# Nanobody mutations against TNF alpha-induced protein 8-like protein 2 A

The target is tumor necrosis factor, alpha-induced protein 8-like protein 2 A.

Target sequence: MEAFSSKDMAMQAQKKILSRMASKSVAQMFIDDNSSEVLDELYRVSKEHSGNRAEAQKVVKNMIKIAVKVGVLFRHEKFSAEELSIAQEFRKKLHHGAMTAISFQEVEFTFDKSVMINLLSDCRDLLLKLVEKHLTPKSLDRIRHVFNHYSNPELLTHLYDPQGNLWSNLSKICSGLNRMIEEGKL

Starting nanobody, numbered sequentially along its chain: QVQLQESGGGLVQAGGSLRLSCAASGSIDDILAMGWYRQAPGKEREFVAGILLEVYPEYADSVKGRFTISRDNAKNTVYLQMNSLKPEDTAVYYCAVAVIDIGSRPISDSSVYDYWGQGTQVTVSS

Computed backbone of the complex, before any changes:
């Protein structure tokens, strides 16, 4: 099996899942064309930083699996009123994190990896709390895997280096995040 | 491509028990639902039991309290423990899995399932 075919199958599965999820409610933040573009760039960032295609594929697949499962839980009304409040807090924190990520690229000399790590950790903890009664430990580990992967200080330093080879990937991520915010989806 | 391997069917006397299993293999990314359906001679295929995601069992009223569905997520395997079997439970039992998207449809809606097994015969003698 060539590396090309493994990469293509992971990307095809990502696109298929994203294109099949209906534009409804909380799950919409990960499913449209902007979400697919952001996921593609997150894959490229992970692969380029680590040099590990298998790990980068795993992280992106875990993001897709989480998004699909959260969407199913929501559409099948499995969340209590209290849990829906946690979902709103998660959305607010994710929005704040996205705005901060964009601002750190737009405004020179403002990047602070500790702020990004804390925001990502808060998002992780809120999402875990939201789904802990609904998913198995394996699925909770997928959530931890995704957020811990992108909270890596060396990855964030590499990503935000204006002279580094990930700066254009960051710009595409931020553009996608900004479009999601403008559309009211993030 | 997904392949489903069913086992555990057979002949049992009324009041007895059987345990069906179904292992899903092949190109599976993740399973959104696994379920069991049955079809008696001359009847429509009907929902028996299913598991939504990893933890939410659902049962047809006719089997509630007698049948227990469980899932081994590491093996992508679903089990149906059938207790207090009745002659009315005689049917071919089919395993089904949903891997693509189920939307808002309940897992008792057979249209959510993407792959189906070949079936295993369960015969309950009176």

The structures and binding effects described here, however plausible, are computed rather than measured.

## L52→I/Y56→F

In the nanobody's CDR2, L52 rests against target V72 and H76, while Y56 lies against target K78 and H134 and hydrogen-bonds to the latter. Can L52→I/Y56→F stand in for them?

Predicted affinity is lower than for the starting design, our baseline, and no reliable pose emerges. The missing hydroxyl or isoleucine's different branching could be responsible.

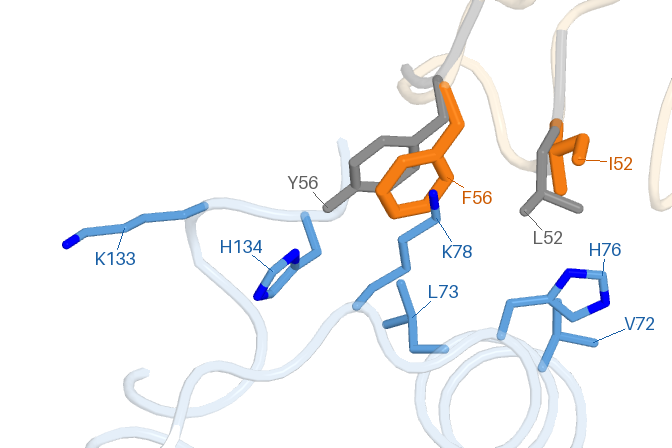
Y56→F/L52→I overlaid on the baseline pose near target V72, H76, K78 and H134, with old side chains gray, new ones orange and target residues blue. Throughout, dashed lines are the polar contacts of just the one model drawn; only those that persist from model to model count as bonds in the text.

## L52→A/D101→P/G103→S/R105→L

In CDR3, D101 forms a salt bridge with target R75, G103's backbone hydrogen-bonds to target R75 and H76, and R105 grazes that histidine. What follows from L52→A/D101→P/G103→S/R105→L?

The variant is predicted to weaken binding sharply, and its placement is uncertain. Alanine may leave a gap at position 52, and proline both removes a charge and constrains the loop.

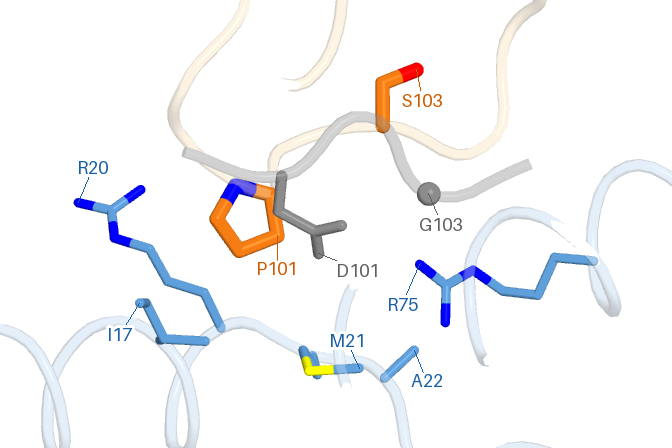
D101→P/G103→S overlaid on the baseline pose near target R20 and R75.

## L53→E

CDR2's L53 nestles against K69, V72 and L73 on a target helix. With a lysine so close, does L53→E suit the site?

This mutation alone is expected to hurt greatly, leaving no dependable pose. Burying a carboxylate against valine and leucine probably costs more than the lysine can repay.

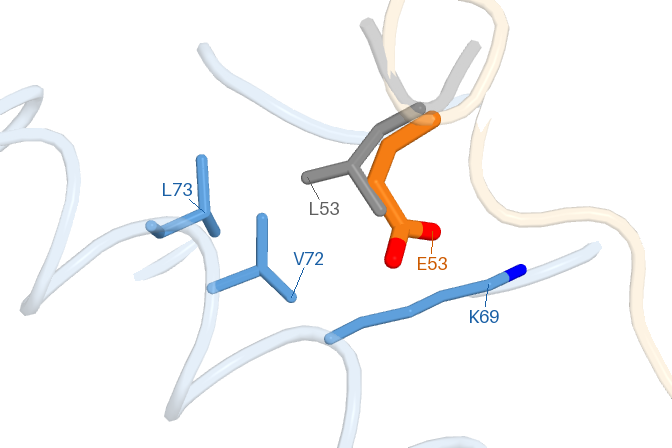
L53→E overlaid on the baseline pose beside target K69, V72 and L73.

## D30→Y/L52→V/I102→L/P106→Q

CDR1's D30 touches target K65 and pairs with target K69. Nanobody I102 joins L52 on target V72 and H76, and P106 brushes the same histidine. How does D30→Y/L52→V/I102→L/P106→Q fare?

It is computed to be highly unfavorable, with no trustworthy pose. Losing an acid among lysines may matter, as may reshaping both hydrophobic side chains.

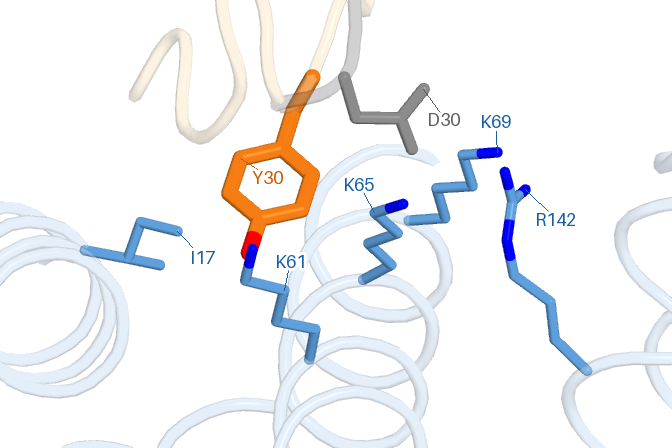
D30→Y overlaid on the baseline pose near target K65, K69 and R142.

## L52→I/L53→F/Y56→M/R105→E

Nanobody L52 and L53 cover the target around V72, Y56 bonds to target H134, and R105 is peripheral. What does L52→I/L53→F/Y56→M/R105→E do?

Predicted affinity is far lower, and the complex is unresolved. Phenylalanine may crowd the helix, and methionine cannot replace tyrosine's hydroxyl, but neither effect is isolated.

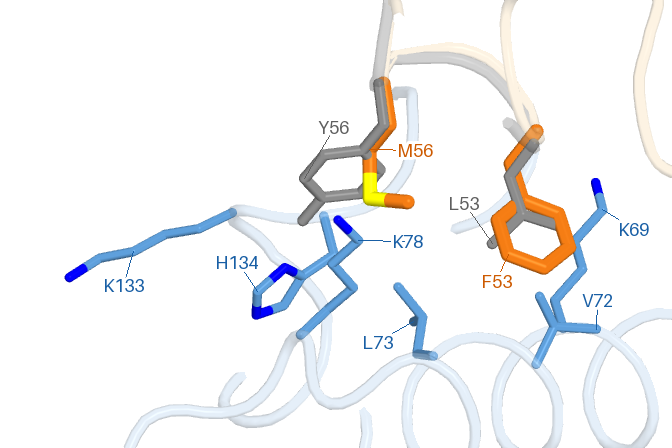
Y56→M/L53→F overlaid on the baseline pose near target K69, L73, K78 and H134.

## L52→F/D101→T

Consider again nanobody L52, on target V72 and H76, and D101, paired with target R75. What comes of L52→F/D101→T?

The pair is predicted to diminish binding severely, with no convincing pose. The ring may fit poorly where leucine sits, and threonine cannot form a salt bridge.

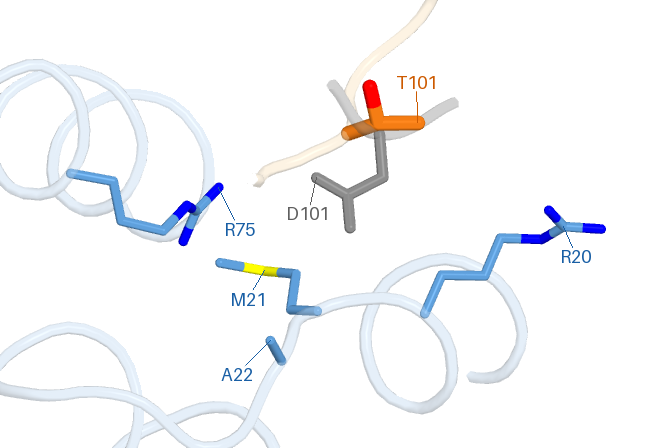
D101→T overlaid on the baseline pose near target R20 and R75.

## I102→Y/G103→E

Nanobody I102 covers target V72 and H76, while G103 bonds through its backbone to target R75 and H76. Is there room for I102→Y/G103→E?

The variant is expected to hurt binding and cannot be placed with confidence. Both side chains grow, perhaps pushing a close-fitting loop off the target.

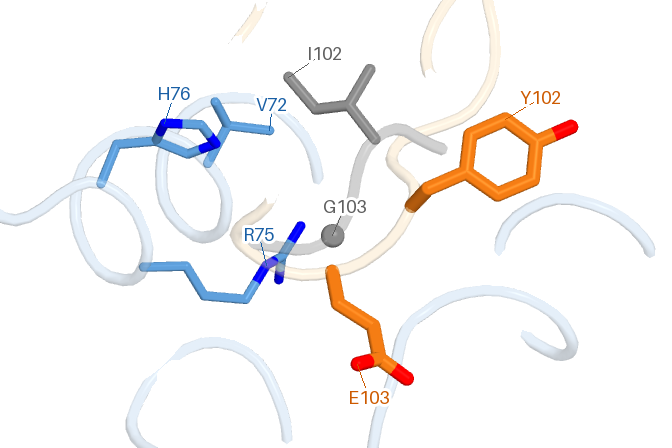
I102→Y/G103→E overlaid on the baseline pose beside target V72, R75 and H76.

## D29→E/L52→F

CDR1's D29 only skims target I17, K61 and K65, whereas L52 sits firmly on target V72 and H76. What about D29→E/L52→F?

Predicted affinity is lower, and the pose is doubtful. Every variant replacing L52 has lost ground, which suggests a preference for leucine, although other mutations always come along.

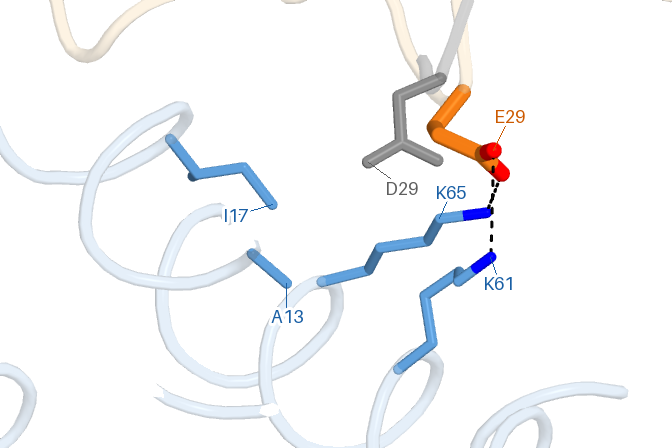
D29→E near target I17, K61 and K65.

## D30→E

Nanobody D30 lies against target K65 and forms a salt bridge with target K69. Does the extra reach of D30→E matter?

Predicted affinity is essentially unchanged. The pose shifts, and E30 pairs with target K69 and R142 but leaves K65. This basic patch seems to accept either acid.

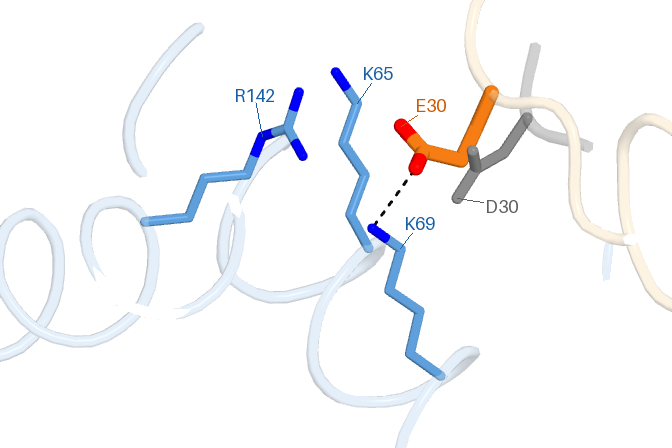
D30→E among target K65, K69 and R142.

## I100→Y/G103→S

CDR3's I100 leans on target R20, and G103's backbone bonds to target R75 and H76. How does the interface respond to I100→Y/G103→S?

The pair is computed to be about neutral. In a shifted pose, Y100 meets target Q12, A13 and K15, S103 keeps only the bond to H76, and nanobody E54 gains contact with target L135. Gains and losses may simply cancel.

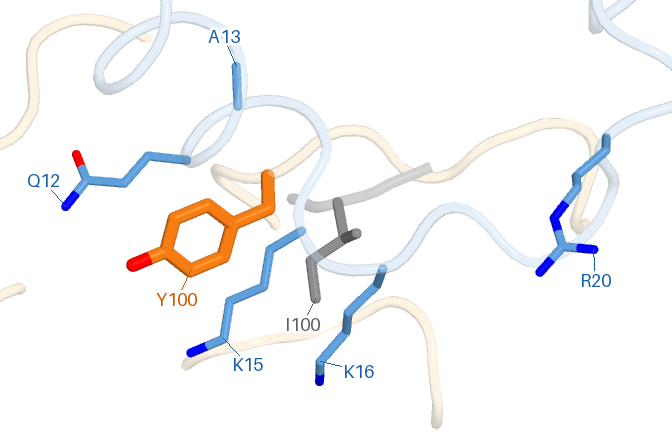
I100→Y near target Q12, A13, K15 and R20.

## D29→A/E54→H/G103→S/S104→I

CDR2's E54 pairs with target K69 and hydrogen-bonds to target T136 and S139. Nanobody G103 bonds to target R75 and H76, while D29 and S104 make glancing contacts. Where does D29→A/E54→H/G103→S/S104→I lead?

It is predicted to weaken binding greatly, and no credible pose appears. Since G103→S was tolerated in another combination, suspicion falls on the other mutations, perhaps the bulky histidine or isoleucine.

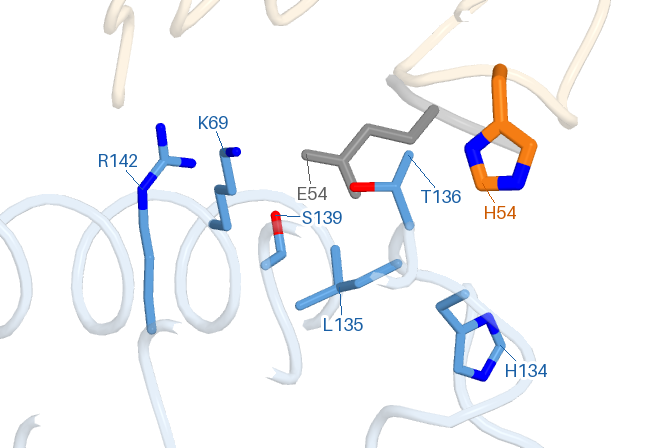
E54→H near target K69, T136, S139 and R142.

## L53→N/V55→I

Nanobody L53 contacts target K69, V72 and L73, and nearby V55 touches target H134. What is the effect of L53→N/V55→I?

The pair is computed to be strongly unfavorable, without a settled pose. Like glutamate earlier, asparagine puts a polar group against a greasy patch, making it the likelier cause.

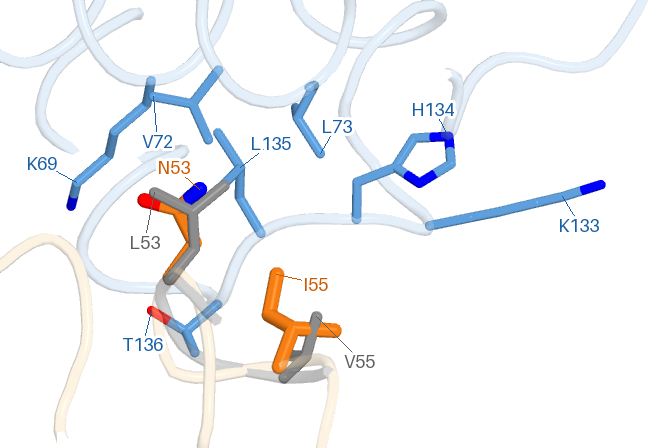
L53→N/V55→I overlaid on the baseline pose near target V72, L73 and H134.

## V55→R

Nanobody V55 meets only H134, in a target loop. What happens with the long, charged side chain of V55→R?

The mutation is predicted to strengthen binding and becomes the baseline. R55 lies along target K133 and H134 and hydrogen-bonds to the K133 backbone, which valine's side chain cannot do. That apparently outweighs the packing lost between nanobody D30 and target K65, and between nanobody Y56 and target H134.

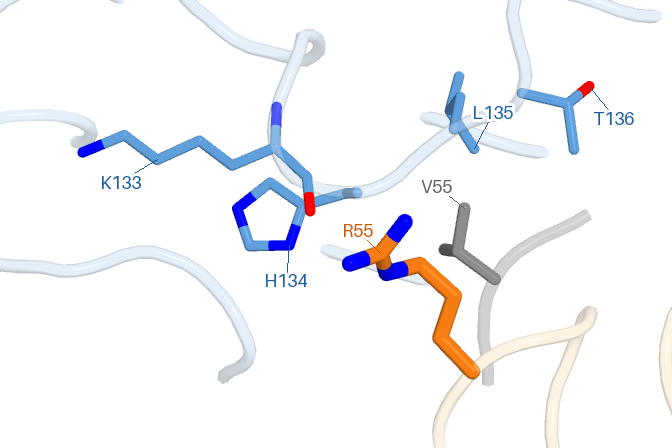
V55→R beside target K133 and H134.

## E54→G/P106→R

In the new baseline, nanobody E54 rests on target T136 and bonds to its backbone, while P106 just reaches target H76. How does E54→G/P106→R compare?

The pair is expected to help, and both mutations carry forward. Neither new residue holds a steady contact with the target, so contacts do not explain the gain. Glycine's flexibility or the removal of proline might let the loops settle differently.

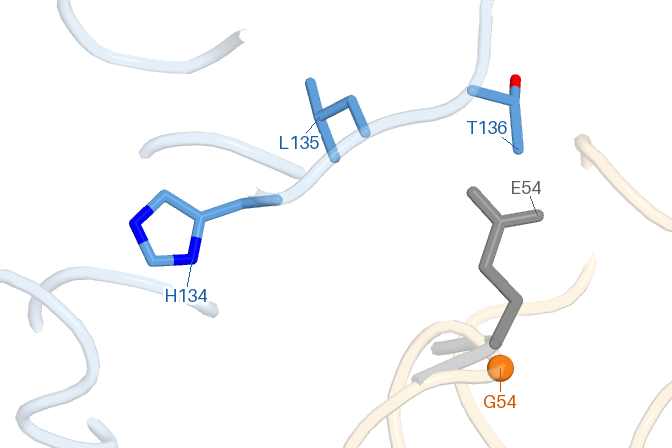
E54→G near target H134, L135 and T136.

## I102→M/S104→G/R105→G/S111→K

In CDR3, I102 sits on target V72 and H76, S104 and R105 skirt the target around H76, and S111 has no lasting contact. What results from I102→M/S104→G/R105→G/S111→K?

The variant is predicted to boost binding and becomes the baseline. The pose shifts: M102 keeps target V72, the glycines touch only lightly, and K111 makes no steady contact. Nanobody D101 trades its salt bridge for a backbone bond to target R75 and packs against target V68. Nanobody R106 gains a bond to the R75 backbone, while G103 loses its bond to target H76. A more flexible loop may permit this rearrangement, but no single mutation can be credited.

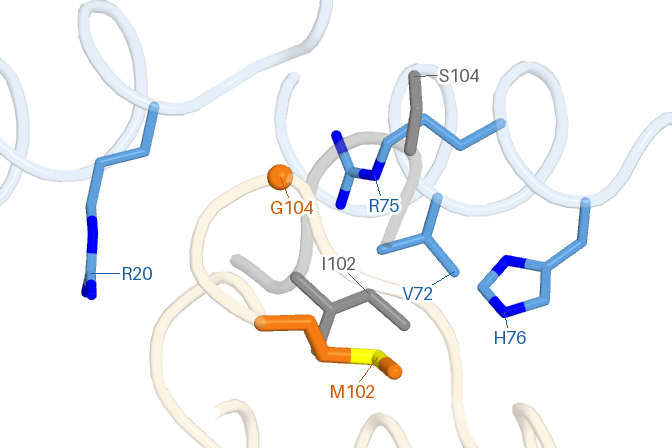
I102→M/S104→G near target V72, R75 and H76, with the previous nanobody overlaid on the new pose.

## D29→S/D30→F/L32→Y/E58→K

Nanobody D29 now hydrogen-bonds to target K69 and T136 and touches K138, and D30 pairs with target K65 and R142. Nanobody L32 lies on target V68 and K69, while E58 grazes target H76. What does D29→S/D30→F/L32→Y/E58→K bring?

Predicted affinity is much lower, with no secure pose. Removing three acids and adding a lysine probably suits this basic surface badly, and the new rings may crowd it.

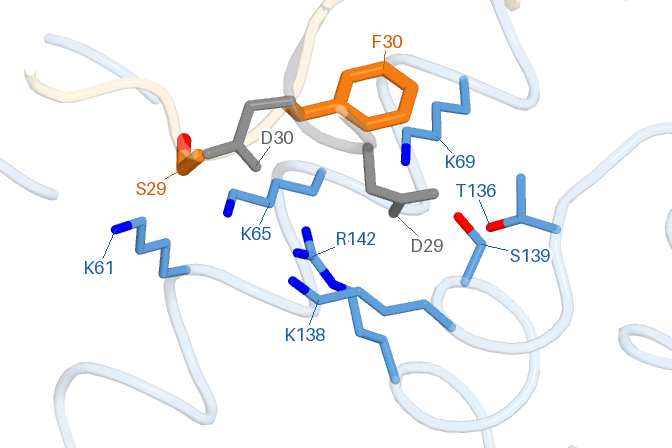
D30→F/D29→S overlaid on the baseline pose near target K65, K69, K138 and R142.

## What the target favors

The best design carries E54→G/V55→R/I102→M/S104→G/R105→G/P106→R/S111→K. Its predicted affinity is far higher than the starting nanobody's, and its interface is modelled with confidence.

Final sequence: QVQLQESGGGLVQAGGSLRLSCAASGSIDDILAMGWYRQAPGKEREFVAGILLGRYPEYADSVKGRFTISRDNAKNTVYLQMNSLKPEDTAVYYCAVAVIDMGGGRISDSKVYDYWGQGTQVTVSS

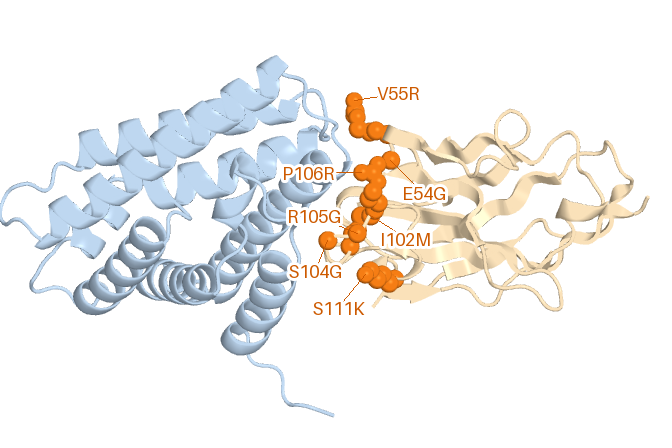
The final complex, with the target pale blue, the nanobody pale orange and side chains that differ from the start as orange spheres.

The predictions favor a hydrophobic center, with nanobody L32, L52, L53 and M102 covering target V68, K69, V72, L73 and H76. Beside it, they favor acidic CDR1 residues: D30 pairs with target K65 and R142, and D29 bonds to target K69 and T136.

At the edges, they favor hydrogen-bond donors. Nanobody R55 reaches the backbone of target K133 and H134, and Y56 also bonds to H134. A glycine-rich CDR3 accompanies bonds from D101, R106 and I107 to target R75 and H76, and in the final model R106 forms a salt bridge with target E77.

The clearest thing to avoid is a charged or polar residue at nanobody position 53. On evidence from combined mutations only, the predictions also discourage replacing L52 or Y56, putting bulky residues at 102 and 103 together, and stripping the acids from CDR1.